# Nanobody mutations at the interface with Bdellovibrio ApaG

The target was the protein ApaG from Bdellovibrio bacteriovorus. The modelled site consisted mainly of β-strands and an adjoining loop.

Target sequence: MQKTSIPDFQITAKVVYVPSESRPDEGYHFFAYKITITNTGSTPAQLMSRHWVITDALGKKEEVRGPGVVGLQPKIQPGQTFEYDSACPLTTSTGSMVGRYFFVGESGESFSVEVPEFYLIAPLALH

Starting nanobody (VHH) sequence: QWQLVESGGGLVQAGGSLRLSCTASGFKNRLLYIGWYRQTAGNEREWVAFIFLLGTAHYADSVKGRFTISRDNAKNTVYLQMNSLKPEDTAVYYCATDEKGFGPSILDADYWGQGTPVTVSS

Co-folded model of the target and the binder:
Amino acid sequence: MQKTSIPDFQITAKVVYVPSESRPDEGYHFFAYKITITNTGSTPAQLMSRHWVITDALGKKEEVRGPGVVGLQPKIQPGQTFEYDSACPLTTSTGSMVGRYFFVGESGESFSVEVPEFYLIAPLALH
Amino acid sequence: QWQLVESGGGLVQAGGSLRLSCTASGFKNRLLYIGWYRQTAGNEREWVAFIFLLGTAHYADSVKGRFTISRDNAKNTVYLQMNSLKPEDTAVYYCATDEKGFGPSILDADYWGQGTPVTVSS
Repeated sequence: MQKTSIPDFQITAKVVYVPSESRPDEGYHFFAYKITITNTGSTPAQLMSRHWVITDALGKKEEVRGPGVVGLQPKIQPGQTFEYDSACPLTTSTGSMVGRYFFVGESGESFSVEVPEFYLIAPLALH
Repeated sequence: QWQLVESGGGLVQAGGSLRLSCTASGFKNRLLYIGWYRQTAGNEREWVAFIFLLGTAHYADSVKGRFTISRDNAKNTVYLQMNSLKPEDTAVYYCATDEKGFGPSILDADYWGQGTPVTVSS
């Protein structure tokens, strides 16, 4: 029975609301986010694909799947960090994202790493 | 209607520098990234560098340390500063982008400029 590989990755997300790309009066809220992916394990792995579930303030869900991260399939060495920016427009001023990255390890073994849910929150005007 | 307009190409001696510009105008639906690509005669286009909305940049290994991509959001312009140019950098350079946010690979950009030729003589 083959041992399950449990590669160590640390993934963080930093969210920024972008007012200049947003049109709140038209129900368009533009969030940018930076994802940082760090291989904290001892073997390299190649990022192959991603899956996101996006939930808006009304509970509406959308799913996004695709190869890599914006088409890049980096091979991430131990101790190496890969980061990228992306965007999530919403029709509500708040929402959330939760996701998963799919990797192939050095021996060809497939695995995935969850990204814990993070929130997209437009700043409110002064009270 | 959106446009991508490249400029700054030309003839330069090996070891020299050029700065390419790409100005985007028109529709306002995205600027998730703008990328530079190049094509040599008889070959497929290859990506060179791209820059994301928040300024994260990536480079092909062949240009790392020699090329720098930057953006000026006020001018809606992306620059490619090319230093220490080599004859193998001779190509037509294109800027390109995609109109969808989460959408397809940057390697499959939907919108392309007409290209600006760069010739590096030995």

All structures and binding outcomes were computed, and none was checked by experiment. Numbering is sequential along each chain, not by antibody convention. Each trial mutated the parent sequence, meaning the best nanobody so far.

## CDR3 and CDR2 at the target's loop and strands

Trial 1 introduced I106P in CDR3, where isoleucine formed a backbone hydrogen bond with target V70. Predicted affinity was maintained, and the parent sequence was kept. Proline, which has no amide hydrogen, lost the bond but rested against V70, while binder N29 gained contacts with target E21 and Y28, possibly in compensation.

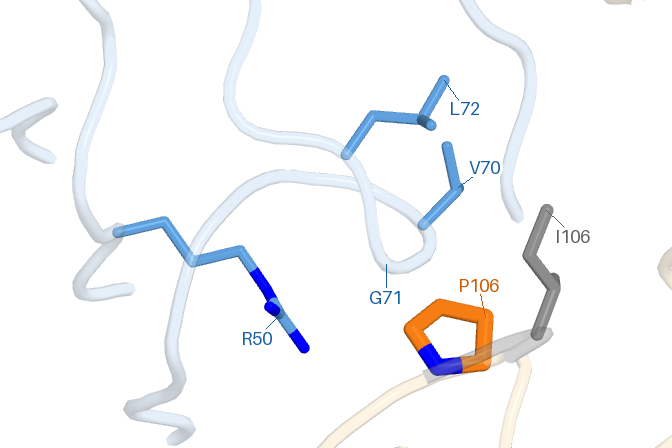
I106P near target V70, G71 and L72, with the old side chain gray, the new one orange and target residues blue. These views use one predicted model apiece and draw its polar contacts as dashes; some don't hold up in repeat predictions, and the text doesn't count them.

Trial 2 made T56D in CDR2, where threonine hydrogen-bonded to target K34 and D85 and touched E83. This form was predicted to perform far worse than the parent sequence. It could not be placed reliably, plausibly because the acidic E83 and D85 repelled the new carboxylate.

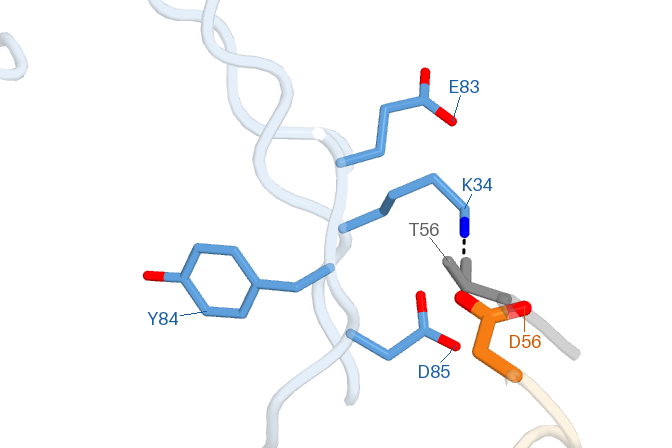
T56D beside target K34, E83 and D85.

Trial 3 combined L54F/H58F. Binder L54 touched target A32 and D85, with a backbone hydrogen bond to the latter; H58 touched target F82 and hydrogen-bonded to the E83 backbone. Modelled binding worsened sharply. No dependable binding geometry emerged. Crowding at 54 or loss of the histidine's hydrogen bond could have been responsible, but the mutations were not separated.

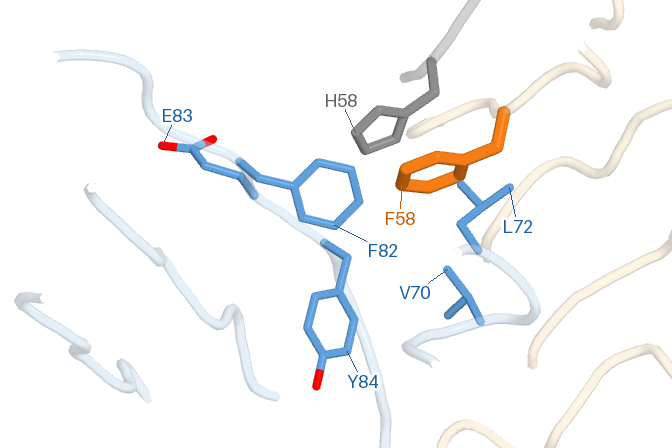
H58F beside target L72, F82 and E83.

## CDR1 and CDR3 around target S86 and V70

Trial 4 made N29F/L32F in CDR1, where N29 grazed target Y28 and L32 lay against target S86 and A87. The pair made for an essentially unchanged binder in the prediction and was not retained. F29 found no lasting partner, and F32 met target F30 and A87. The nanobody shifted, with its F102 leaving A87 and engaging target V70 and G71, apparently an even exchange.

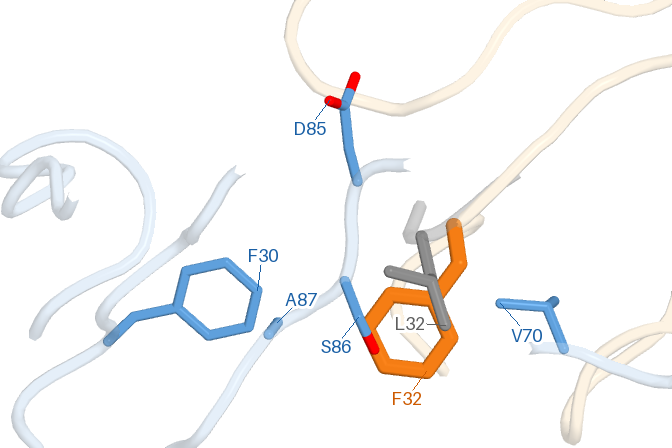
L32F near target F30, S86 and A87.

Trial 5 made S105G in CDR3, removing a side chain at a position that only brushed target V70 and G71. The computed interaction was preserved, and the parent sequence stood. Glycine held no persistent contact, although binder G103 gained a backbone hydrogen bond with G71 and F102 reached target S86. The serine side chain seemed dispensable.

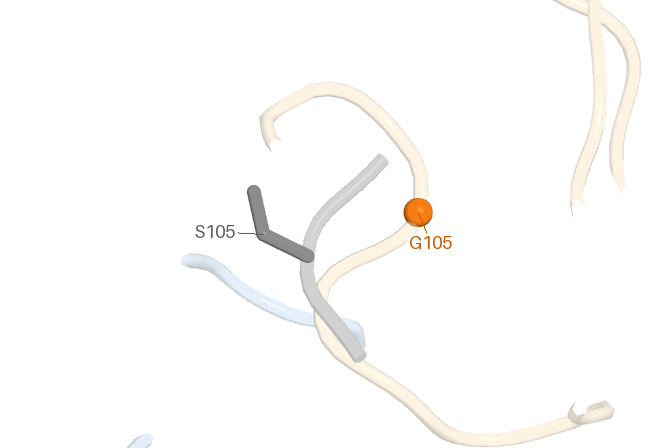
S105G, with the old binder superimposed on the new pose and no target residue near enough to draw.

Trial 6 paired L32I/F102L. L32 contacted target S86 and A87, while F102 occupied a largely hydrophobic patch of target Y33, I54, V64, A87, C88 and M97. Expected affinity held steady, and neither mutation was carried forward from this trial. I32 kept its partners, whereas the smaller L102 reached only I54, V64 and C88. New contacts from binder N29 and P104 may have offset the loss, but individual effects were unresolved.

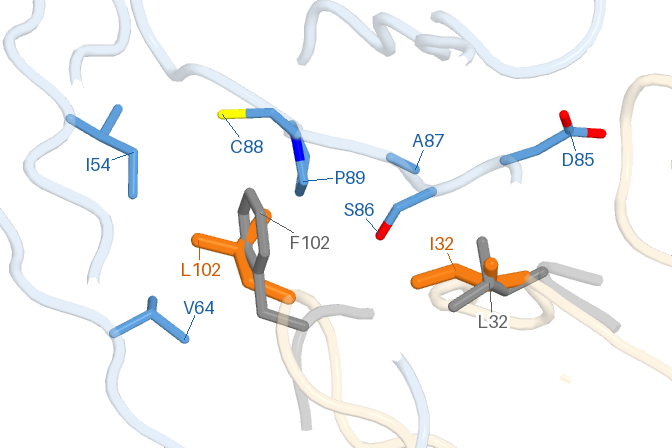
L32I/F102L with target I54, V64, S86, A87 and C88.

Trial 7 tested L32F alone, again replacing the leucine against target S86 and A87. This form was predicted to perform on a par with the parent sequence, which was kept. The ring retained both contacts and added target D85, suggesting room for a larger nonpolar group but little benefit from it.

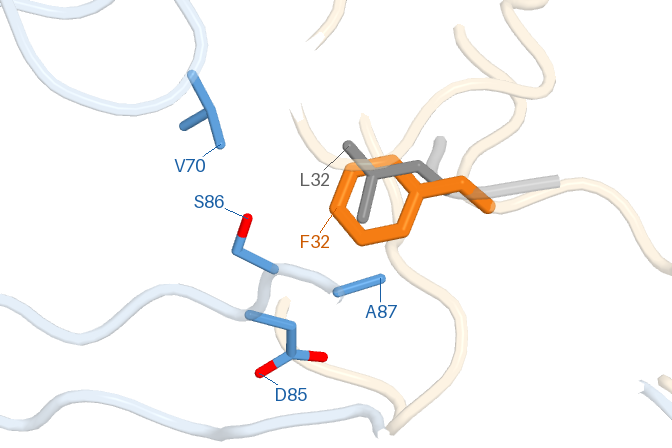
L32F beside target D85, S86 and A87.

Trial 8 made S105W at the serine lightly touching target V70 and G71. Modelled binding worsened. Tryptophan lay against target V69, V70 and G71, but contacts elsewhere were redistributed: among other changes, binder F50 lost target L72 and binder L53 lost target F30. Accommodating the bulky ring may have disturbed CDR2.

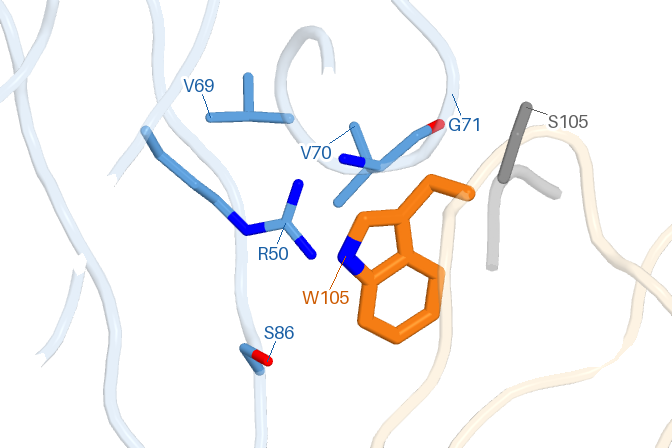
S105W beside target V69, V70 and G71.

Trial 9 introduced L32H where leucine met target S86 and A87. The mutation made for a poorer predicted binder. Histidine kept only S86, its polar ring probably being a weaker partner for the methyl group of A87.

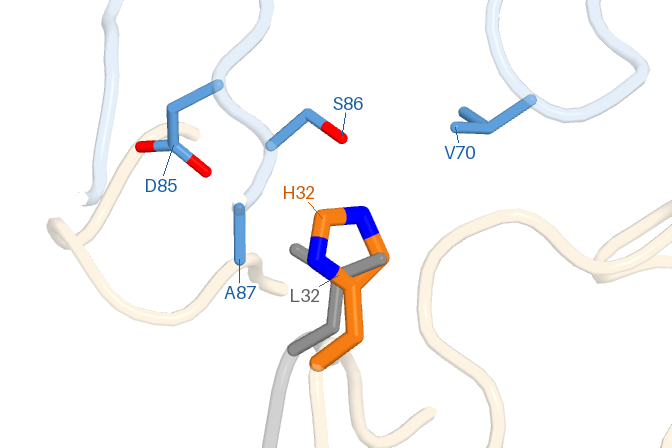
L32H near target D85, S86 and A87.

Trial 10 made P104A at a CDR3 proline with no consistent target contact. The computed interaction was strengthened, and P104A entered the parent sequence. Alanine only skimmed target V70 and G71, while binder H58 gained contact with target L72. These small changes did not clearly explain the gain; releasing proline's backbone constraint may have let the loop settle better.

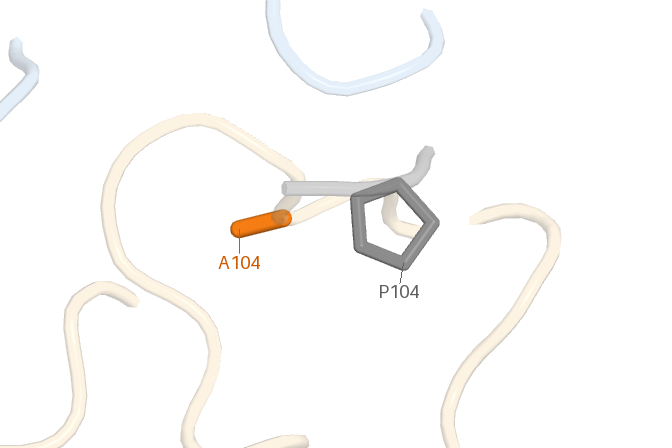
P104A, with no target residue near enough to draw.

Trial 11 tested L32I in this new parent sequence, where L32 touched only target S86. Predicted affinity improved, and the mutation was retained. Isoleucine reached both S86 and A87, although binder H58 lost target L72. Its β-branched shape may have fitted the strand better in this background.

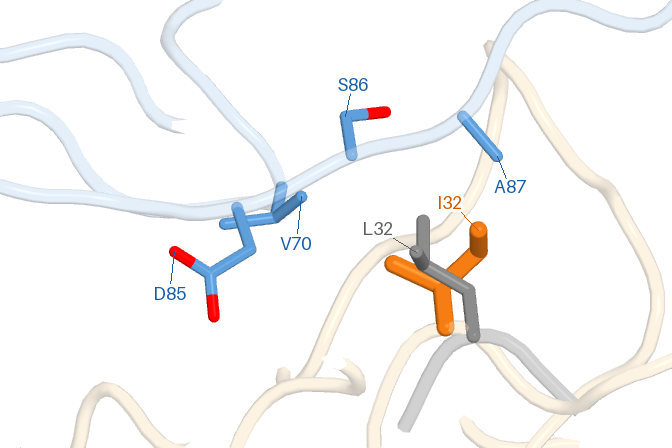
L32I near target V70, S86 and A87.

## CDR1 and CDR2 at target F30 and Y84

Trial 12 combined R30P/F52L. Binder R30 touched target E21 and F30 and formed a salt bridge with E21; F52 lay against target V70, Y84 and D85. This form was predicted to outperform the parent sequence, and both mutations were carried forward. The new residues kept those partners, without the salt bridge. Binder L53 gained target F30 and D85, and L54 gained target K34, while I106 lost target L72. Smaller side chains may have let CDR2 sit closer, though neither mutation could be credited alone.

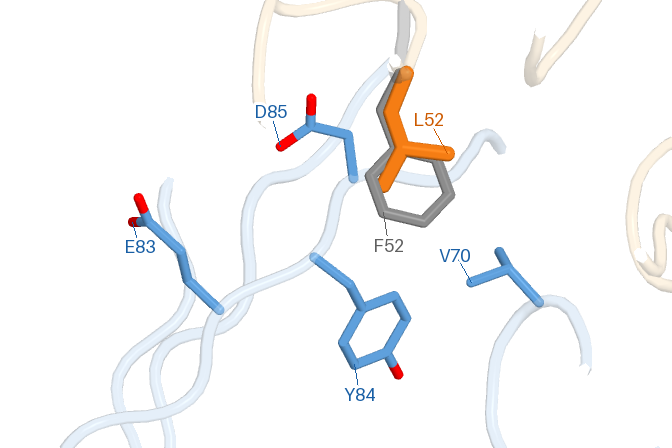
F52L beside target V70, Y84 and D85.

## CDR3 at the target loop and hydrophobic patch

Trial 13 made S105Y, where serine still had only marginal contact with target V70 and G71. Modelled binding declined. Tyrosine touched V70 and hydrogen-bonded to target S86, and binder F102 gained contacts, but I32 lost S86 and L53 lost target A32 and D85. As with tryptophan, a large ring here appeared to gain contacts at the expense of other loops.

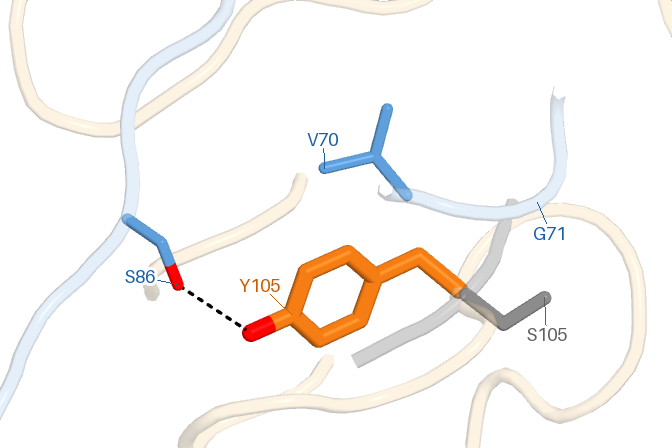
S105Y beside target V70, G71 and S86.

Trial 14 introduced F102P. The phenylalanine contacted target I54, V64 and C88, and its backbone hydrogen-bonded to target R50. The mutation made for a worse binder in the prediction. Proline kept the bond and touched V64, C88 and target A87, but no longer reached I54, and binder I32 lost both its partners. Unlike leucine, proline was perhaps too short or too rigid for this patch.

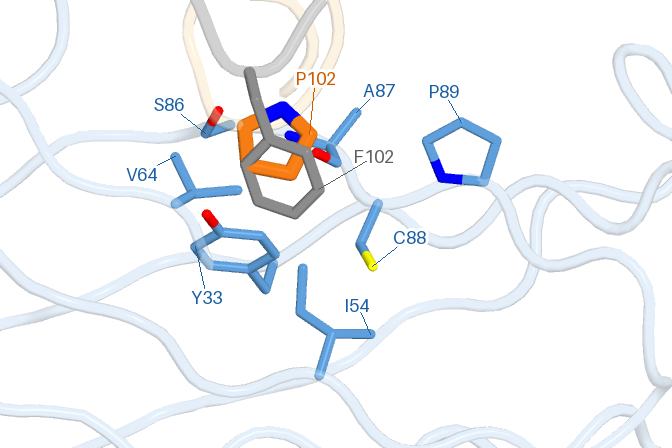
F102P among target I54, V64, A87 and C88.

## The CDRs around target D85 and G71

Trial 15 paired L54H/I106M. Binder L54 lay against target A32, Y33, K34 and D85 and kept its backbone bond to D85; I106 bonded to the target V70 backbone and touched G71. With both mutations made, the computed interaction was severely undermined. The model gave no trustworthy placement. A polar ring at 54 was a plausible cause, but I106M could not be excluded.

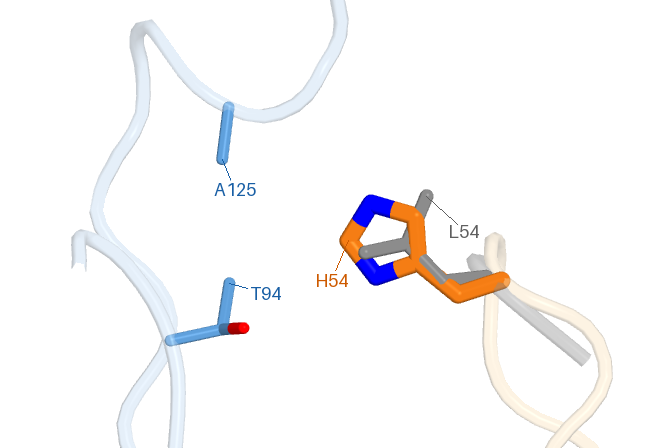
L54H, with the old binder superimposed on the new pose and target T94 and A125 drawn.

Trial 16 made the reversion I32L at the contact with target S86 and A87. Predicted affinity was maintained, so I32 stayed. Leucine touched the same residues, while binder L53 lost target D85 and S86. Isoleucine's earlier advantage thus seemed to depend on the surrounding sequence.

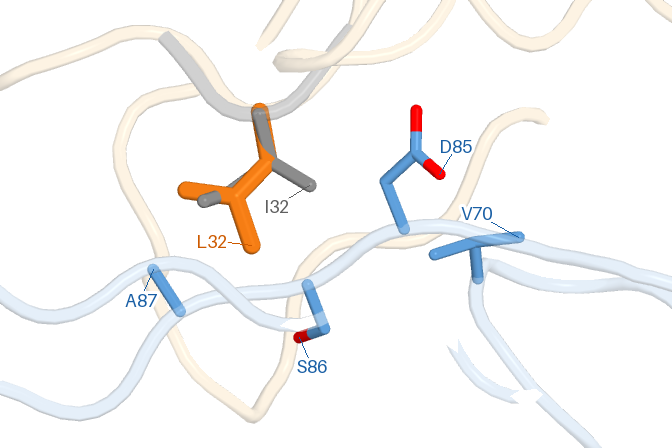
I32L near target D85, S86 and A87.

Trial 17 made L54D at the leucine contacting target A32, Y33, K34 and D85. This form was expected to bind far worse than the parent sequence. Its position on the target was left uncertain. Aspartate probably both removed nonpolar packing and put a negative charge beside D85.

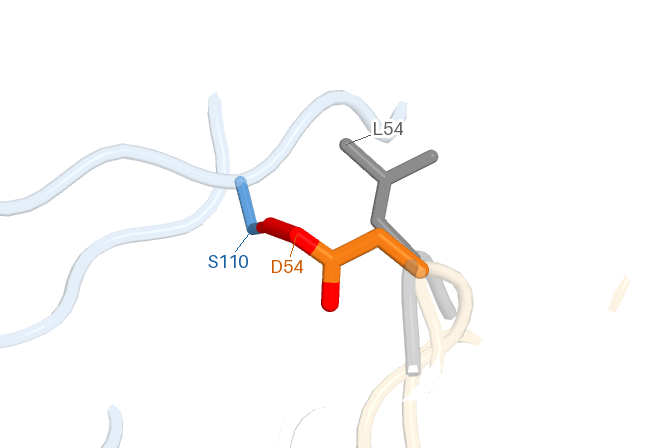
L54D, with the old binder superimposed on the new pose and target S110 drawn.

## The whole interface

The best design came from trial 12, carried R30P/L32I/F52L/P104A, and was predicted to bind far better than the starting nanobody.

Final sequence: QWQLVESGGGLVQAGGSLRLSCTASGFKNPLIYIGWYRQTAGNEREWVAFILLLGTAHYADSVKGRFTISRDNAKNTVYLQMNSLKPEDTAVYYCATDEKGFGASILDADYWGQGTPVTVSS

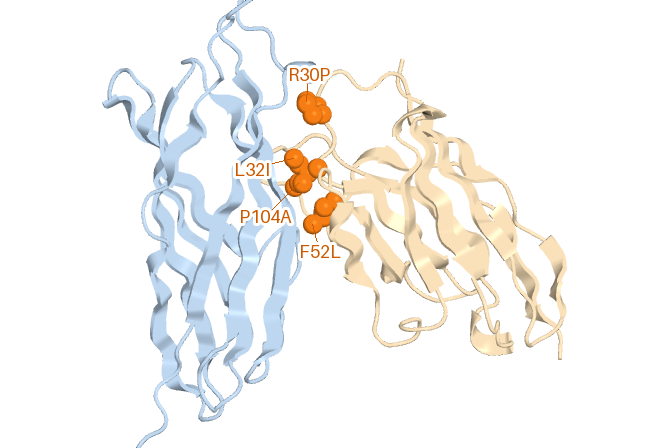
The final complex, with the target pale blue, the binder pale orange and side chains that differ from the start as orange spheres.

The predictions favored an interface centred on CDR2. Binder L52, L53 and L54 supplied nonpolar packing, the backbone of residues 54 to 56 hydrogen-bonded to target D85, and T56 and H58 added bonds to target K34, D85 and the E83 backbone. Binder W47, F50, I106 and L107 covered the target loop from V70 to L72. Position 102 favored a hydrophobic side chain long enough to reach target I54, and position 32 a nonpolar one against target S86 and A87. Alanine was preferred to proline at 104, a small residue sufficed at 105, and the best design needed no salt bridge at 30.

The predictions argued against large aromatics at binder position 105, histidine at 32 and proline at 102. Most disfavored were aspartate at 54 or 56, next to target D85, and both double mutants that placed a ring at 54.